# Shaping a nanobody against a DUF6933 protein

A phenylalanine on one of the target's helices meets all three binding loops of the starting nanobody. The target is a DUF6933 domain-containing protein from Gammaproteobacteria. All structures and binding outcomes here are computed rather than measured.

Target sequence: MIQLRCTKKVQDFIGIKKDNLCEISECETMLGNWMVNIFIQDRRKVICFMNERTLLSFVLTGVKKTKAKEALESFPIGLSQLLTFEAIDSGAIESLIQDSSKIEITATNSRKLLGNMNDLIYLYQSLITAEGGLGHCDMTSIIMKINRTPQRVLDWGNSITVTKALLQCAT

Starting nanobody: QVQLVETGGGLVQPGGSLRLSCTASGFTFSNKVMTWYRQAPGKQRELVAVIKPKGGKTNYTDSVRGRFTISRDNTKNMVYLQMNSLKPEDTAVYYCNVFLDLSWGQGTQVTVSS

The two are predicted to dock like this:
Amino acid sequence: MIQLRCTKKVQDFIGIKKDNLCEISECETMLGNWMVNIFIQDRRKVICFMNERTLLSFVLTGVKKTKAKEALESFPIGLSQLLTFEAIDSGAIESLIQDSSKIEITATNSRKLLGNMNDLIYLYQSLITAEGGLGHCDMTSIIMKINRTPQRVLDWGNSITVTKALLQCAT
Amino acid sequence: QVQLVETGGGLVQPGGSLRLSCTASGFTFSNKVMTWYRQAPGKQRELVAVIKPKGGKTNYTDSVRGRFTISRDNTKNMVYLQMNSLKPEDTAVYYCNVFLDLSWGQGTQVTVSS
Repeated sequence: MIQLRCTKKVQDFIGIKKDNLCEISECETMLGNWMVNIFIQDRRKVICFMNERTLLSFVLTGVKKTKAKEALESFPIGLSQLLTFEAIDSGAIESLIQDSSKIEITATNSRKLLGNMNDLIYLYQSLITAEGGLGHCDMTSIIMKINRTPQRVLDWGNSITVTKALLQCAT
Repeated sequence: QVQLVETGGGLVQPGGSLRLSCTASGFTFSNKVMTWYRQAPGKQRELVAVIKPKGGKTNYTDSVRGRFTISRDNTKNMVYLQMNSLKPEDTAVYYCNVFLDLSWGQGTQVTVSS
């Protein structure tokens, strides 16, 4: 079981009321829990997921208001796709996806991690715009670039390298 | 804006073949990773095949490897799935999709039955 730390924007988007949020709890899985935010690009909603331990991130596009809950339920599919593309061992991916089969939704609980999330979103928006917008950009390449960007909070490492070290995968 | 239309499904006997087509519009097709998924009744959607935009590198789930072939035509914005040696367990609705995009088409039904 994992928890998705959803910003107020995400809570409003999926229509969850405060009393239906789960209590924040620690997770003993390999990657732990994820922060979720939503941003607008070219008048479209984009959902961003960021790992709390490693800052590994990806986005889901094609998000519609009428299918808001499906967007969060697509987290395991999105994570599996990213990790497969990063050549993570299939056994490690299956373990992570099994851990995410039960998802709890919580509020955010870290201003520092929220700042990191918002910095990533700014970078996503900048790269998408530079490539001509959502319809024209190479989103896969953008995600790969962002996960290879040196981060001060990772001692100038990058999120995919830290993630692979945590999973003990050869690359 | 992503629009995907799957065609080519049908009823076929075990050992038969079908060719699925996917017409894509509303985005720059030539730089997107394209996939085929399938969903059998009562089961979750599962990845079948992946094709990268440049060089056309492909990958398949183990249950279809050697039987199915994904291909693309960037000039026509089309993705194909050639399905050979079909088995009853291949019965499902088949969807093409853009990597990490939530815009699903209606899919096309494939039924393998004797």

Numbering is sequential along each chain and follows no antibody scheme. The phenylalanine is target Phe85. The binder's CDR1 loop also meets target Gly135 and His136, while CDR3 pairs its backbone with that of target Thr61. Each variant is made from the running best and compared with it.

## Leu100 to Gln

Q: What happens when CDR3's Leu100 becomes a polar Gln?

A: Predicted affinity increases, and this variant becomes the running best. Like Leu, Gln packs against target Leu60 and pairs with the Thr61 backbone. It also reaches target Ile143 and hydrogen-bonds to Gln81 and the Gly78 backbone, so it probably engages this site more fully.

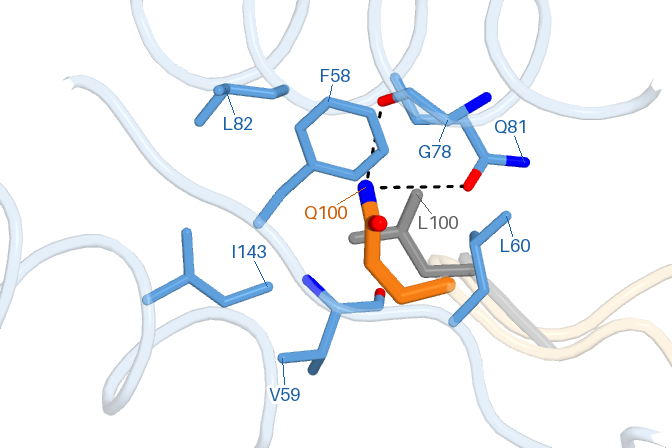
Leu100 to Gln, with the old side chain gray, the new one orange, and target residues including Leu60, Gly78 and Gln81 blue. Each close-up shows one of several predicted models, with close polar atoms joined by dashes; a bond that most other predictions lack is treated as absent in the text.

## Lys52 to Arg, Phe99 to Leu, Gln100 to Leu

Q: How does Arg52 in CDR2 fare alongside leucines at CDR3 positions 99 and 100?

A: The modelled interaction gets weaker. Arg52 touches target Phe85, and Leu99 keeps Phe99's partners while adding Thr140, but Leu100 gives up Gln's side-chain hydrogen bonds. Undoing the earlier gain is a plausible cause, though the replacements are not separated.

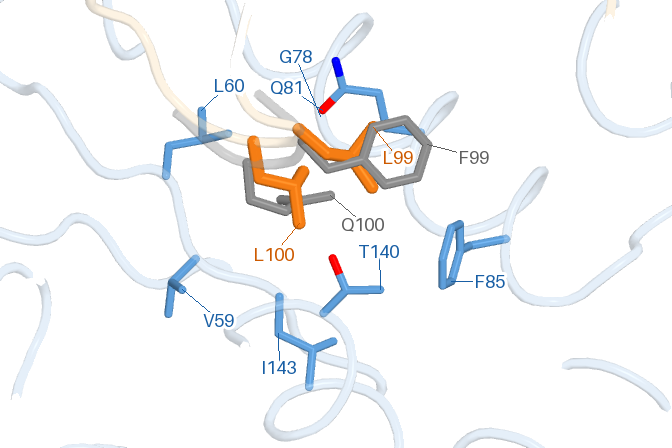
Gln100 to Leu and Phe99 to Leu, with target Leu60, Gln81 and Phe85.

## Phe27 to Trp

Q: Does CDR1 position 27 suit the larger ring of Trp?

A: The replacement is predicted to impair binding. Phe only grazes target Gly135, whereas Trp rests against Leu134 and Gly135. Binder Thr28 loses its hydrogen bond to target His136, so the bulk may disturb the loop.

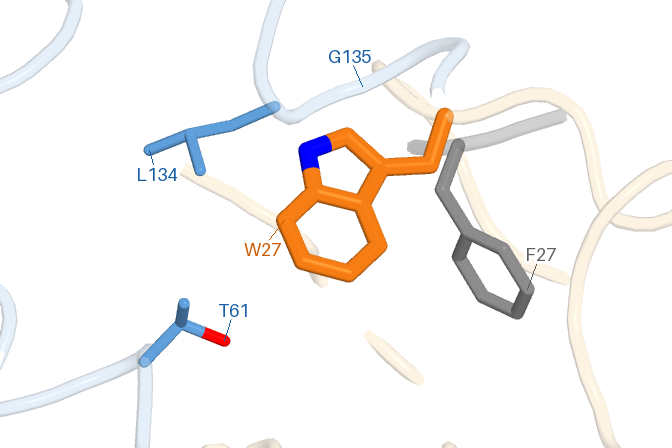
Phe27 to Trp, with target Leu134 and Gly135.

## Val33 to Ser

Q: What if CDR1's Val33 becomes a small, polar Ser?

A: Predicted affinity increases greatly, and Ser33 joins the running best. Val merely touches target Thr140, while Ser hydrogen-bonds to it and contacts Phe85. Framework residues Tyr37 and Leu47 gain packing against target Gln81 and Thr84, respectively, suggesting a closer overall fit.

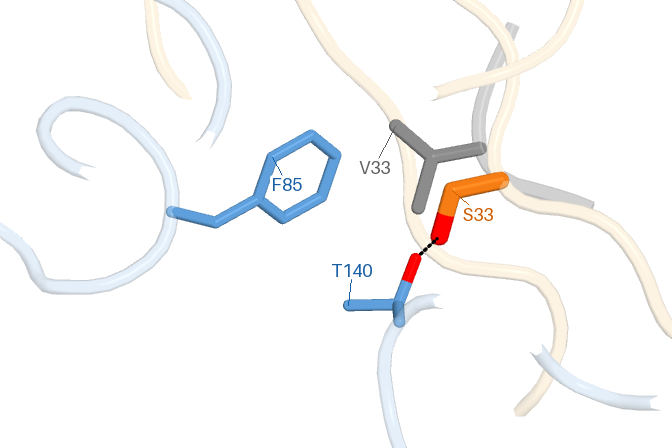
Val33 to Ser, with target Phe85 and Thr140.

## Phe99 to Ala

Q: What comes of trimming CDR3's Phe99 to Ala?

A: Predicted affinity is about the same, and Phe stays. Its ring touches target Gln81, Leu82, Phe85, Met139, Thr140 and Ile143, while Ala reaches only Phe85. The contacts do not explain why this loss is tolerated.

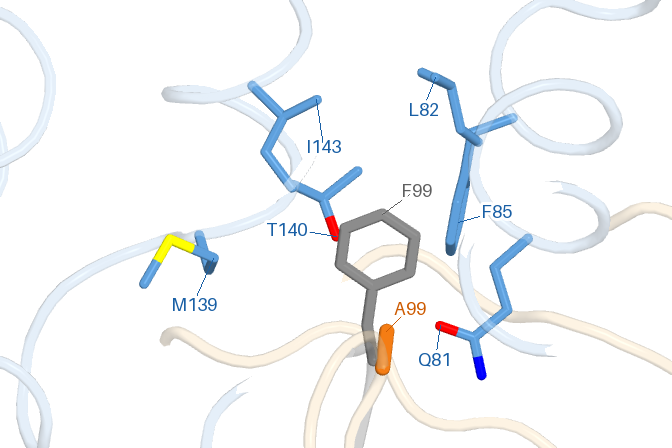
Phe99 to Ala, with target Leu82, Phe85 and Ile143.

## Ser33 to Ile

Q: How does a hydrophobic Ile compare with Ser33?

A: The predicted effect is strongly negative. Ile touches target Thr140 without a hydrogen bond, and binder Leu47 and Val50 lose contact with target Thr84. The branched side chain may hold the surfaces apart.

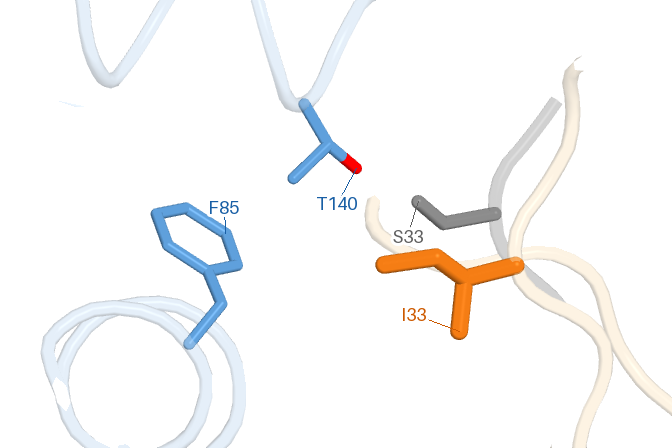
Ser33 to Ile, with target Phe85 and Thr140.

## Thr28 to Pro

Q: What does a rigid Pro do in place of CDR1's Thr28?

A: Predicted affinity decreases. Pro lies against target Gly135 and His136, but loses Thr's backbone pairing with the former and hydrogen bond to the latter. Proline's lack of a backbone NH may be responsible.

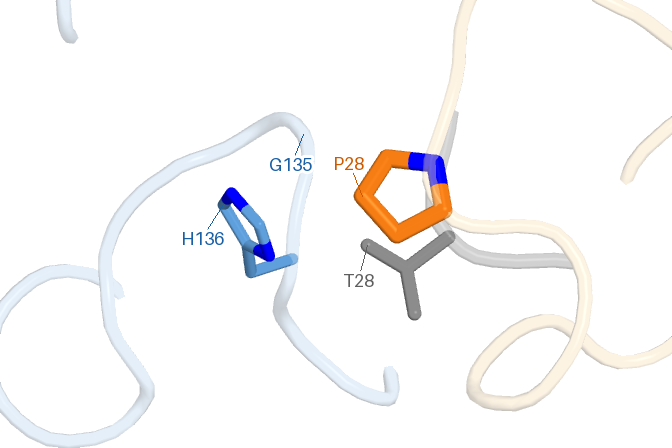
Thr28 to Pro, with target Gly135 and His136.

## Lys52 to Arg

Q: What does Lys52 to Arg do alone?

A: The predicted effect is neutral, so Lys stays. Both positively charged side chains lean on target Phe85. Arg trades contact with Met144 for Thr140 and a hydrogen bond to Ser141, apparently an even exchange.

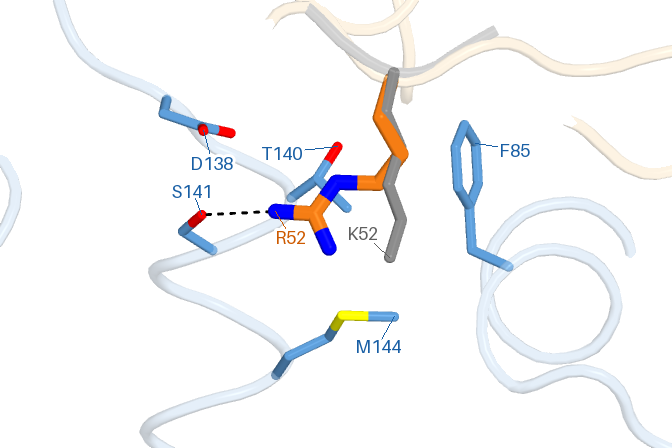
Lys52 to Arg, with target Phe85, Ser141 and Met144.

## Val98 to Ser, Gln100 to Leu, Leu102 to Trp

Q: What if CDR3 takes Ser98, Leu100 and Trp102 together?

A: This variant is predicted to impair binding. Position 98 has little target contact either way. Leu100 adds packing but loses the hydrogen bond to target Gly78, and Trp102 exchanges target Leu60 for Val63. No single replacement can be blamed.

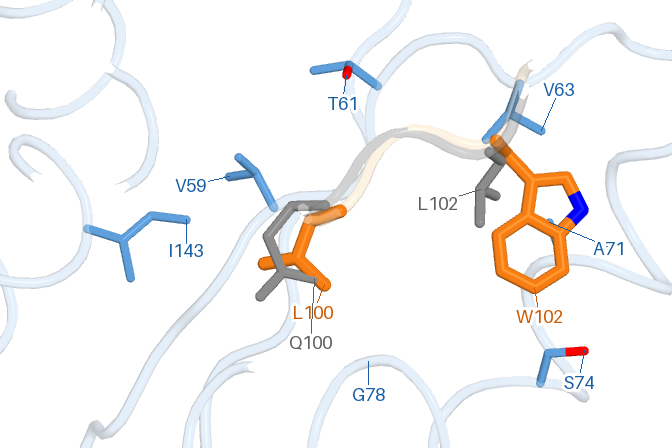
Gln100 to Leu and Leu102 to Trp, with target Thr61, Val63 and Gly78.

## Phe27 to Asn

Q: How does a smaller, polar Asn fare in place of Phe27?

A: The modelled interaction weakens. Both residues only brush target Gly135, but with Asn, binder Thr28 loses its hydrogen bonds to target Gly135 and His136. Since Trp also falls short, Phe may be the size that supports CDR1's shape.

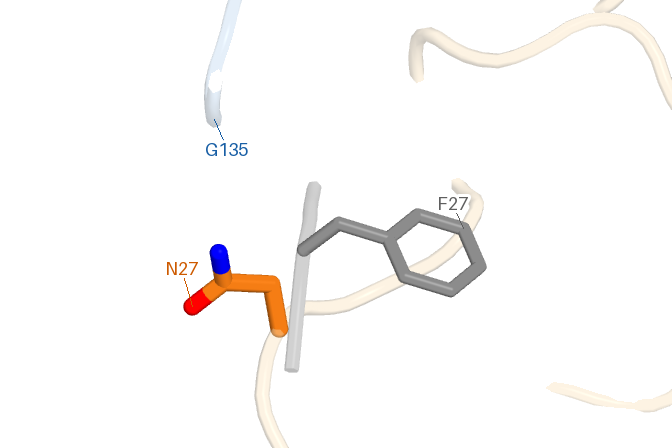
Phe27 to Asn, with target Gly135.

## Asp101 to Pro

Q: What follows when CDR3's Asp101 becomes Pro?

A: Predicted affinity holds roughly steady, and Asp stays. Hydrogen bonds to target Thr61 and Gly62 disappear, as do those made by binder Thr28. New bonds from binder Asn31 to the target backbone at Gly135 and Cys137 may compensate.

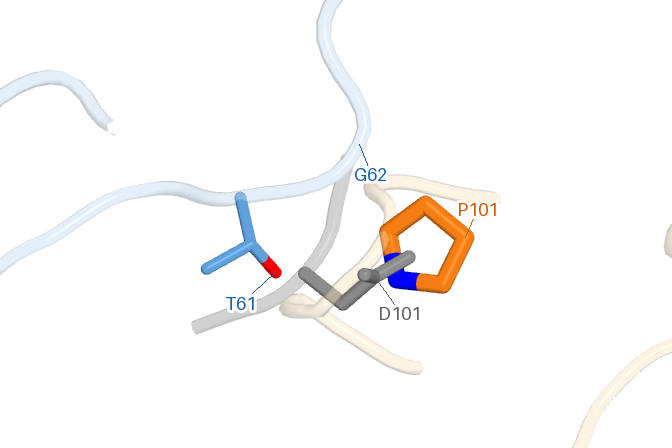
Asp101 to Pro, with target Thr61 and Gly62.

## Ser33 to Arg, Pro53 to Leu, Phe99 to Tyr

Q: What do Arg33, Leu53 and Tyr99, one in each loop, do together?

A: Predicted affinity decreases sharply. Arg33 forms a salt bridge with target Asp138 but loses Ser's hydrogen bond to Thr140. Position 53 remains peripheral, and Tyr99 bonds to the target's Gln81 backbone while losing hydrophobic contacts. Packing against target Thr84 also vanishes, as with Ile33, so bulk at position 33 is one possible cause.

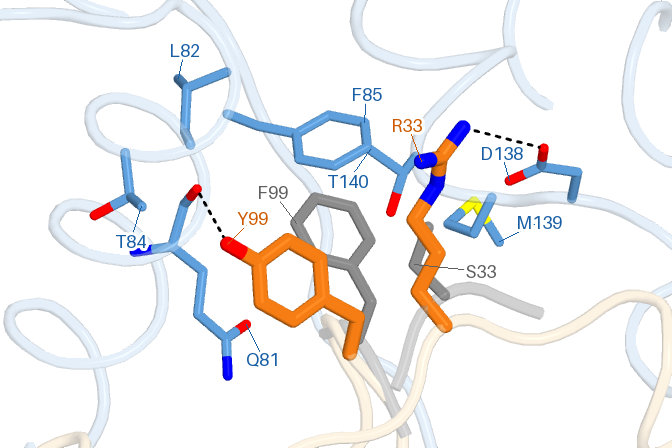
Phe99 to Tyr and Ser33 to Arg, with target Gln81, Phe85 and Asp138.

## Ser33 to Pro

Q: Can a compact Pro stand in for Ser33?

A: The modelled interaction gets much weaker. Pro touches target Phe85 and Thr140 but has no hydroxyl to bond with Thr140. Taken with Val and Ile, this suggests that the hydrogen bond matters as well as size.

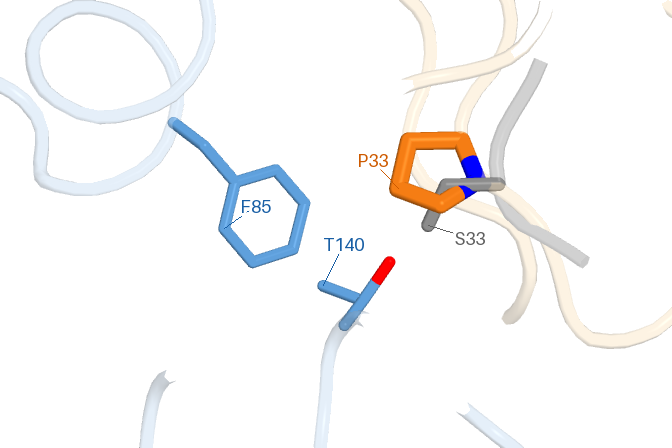
Ser33 to Pro, with target Phe85 and Thr140.

## Lys52 to Arg, Phe99 to Ala, Gln100 to Phe

Q: What happens when Arg52 and Ala99 are combined with Phe100?

A: The combination is predicted to improve binding and becomes the running best. Phe100 keeps the backbone pairing with target Thr61 and nestles among Phe58, Leu60, Gly78, Gln81, Leu82, Phe85, Thr140 and Ile143, several of them formerly Phe99's partners. Arg52 forms a salt bridge with target Asp138.

Arg52 and Ala99 are each neutral alone, which points to Phe100 or to cooperation among them. Ala99 may make room for the new ring, but Phe100 is not tested separately.

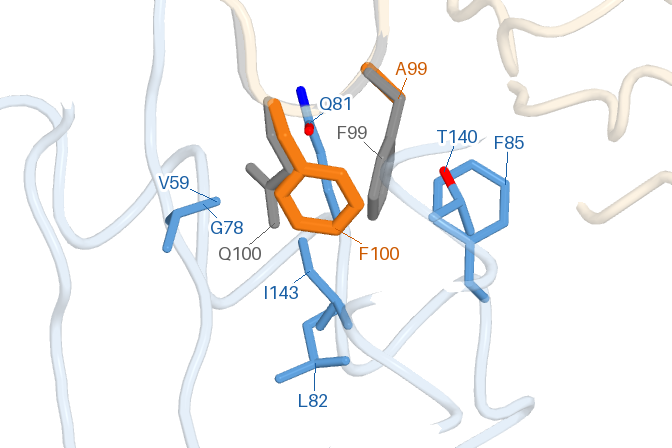
Gln100 to Phe and Phe99 to Ala, with target Leu82, Phe85 and Ile143.

## Val50 to Thr

Q: What if CDR2's Val50 becomes the similarly shaped but polar Thr?

A: Predicted binding is essentially unchanged, and Val stays. Thr keeps contact with target Phe85 but loses Thr84. A new hydrogen bond from binder Arg52 to target Ser141 may help offset this.

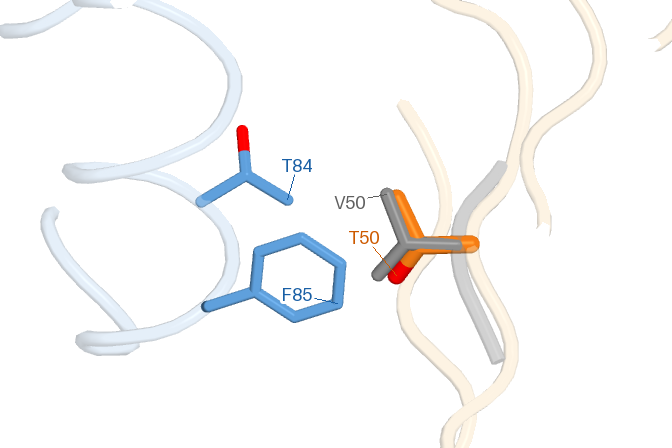
Val50 to Thr, with target Thr84 and Phe85.

## Thr28 to Val

Q: What does replacing Thr28 with Val, which has no hydroxyl, do?

A: The modelled interaction is about as strong, and Thr stays. Val loses the hydrogen bond to target His136 but, unlike Pro, keeps the backbone pairing with Gly135. The hydroxyl appears dispensable.

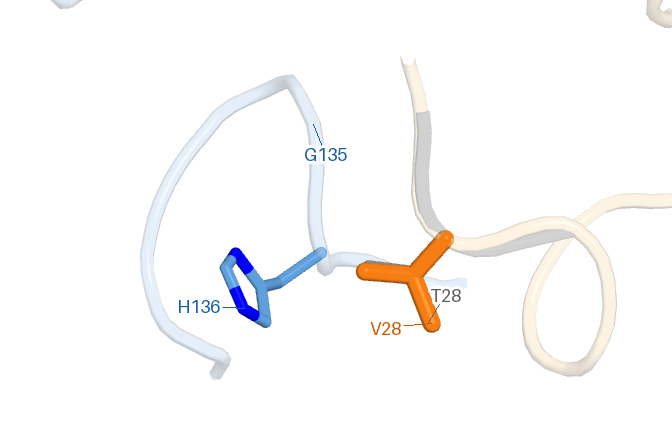
Thr28 to Val, with target Gly135 and His136.

## Thr28 to Gln

Q: How does a longer Gln compare with Thr28?

A: The predicted effect is neutral, leaving the running best as it is. Gln also keeps the backbone pairing with target Gly135 and rests against His136, suggesting that the backbone matters more here than the side chain.

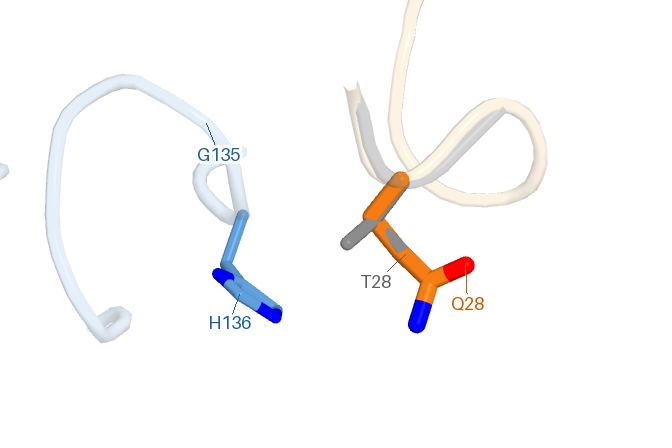
Thr28 to Gln, with target Gly135 and His136.

## What this target wants from a binder

The overall best design carries Val33 to Ser, Lys52 to Arg, Phe99 to Ala and Leu100 to Phe. Its complex is confidently modelled, and its predicted binding is far stronger than the starting nanobody's.

Final sequence: QVQLVETGGGLVQPGGSLRLSCTASGFTFSNKSMTWYRQAPGKQRELVAVIRPKGGKTNYTDSVRGRFTISRDNTKNMVYLQMNSLKPEDTAVYYCNVAFDLSWGQGTQVTVSS

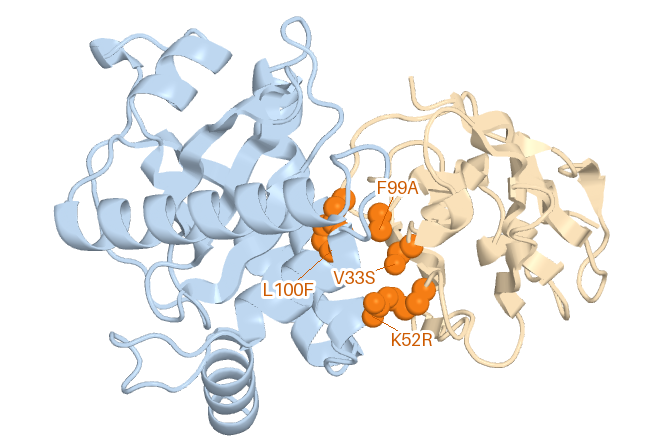
The final complex, with the target pale blue, the binder pale orange, and side chains that differ from the start as orange spheres.

The predictions favor a small, hydrogen-bonding Ser at binder position 33, beside target Phe85 and Thr140. They also favor Phe100 in the hydrophobic pocket around target Leu60, Leu82 and Ile143, accompanied by a small Ala99 and by Arg52 near target Asp138. Backbone pairing joins binder positions 100 and 102 to target Thr61, and position 28 to target Gly135. Thr, Val and Gln all serve at 28, while Phe is the best residue tried at 27.

The predictions disfavor Val, Ile or Pro at 33, Pro at 28, and Trp or Asn at 27. Combinations that introduce Arg33 or restore Leu100 also lower predicted affinity, even though they create new contacts.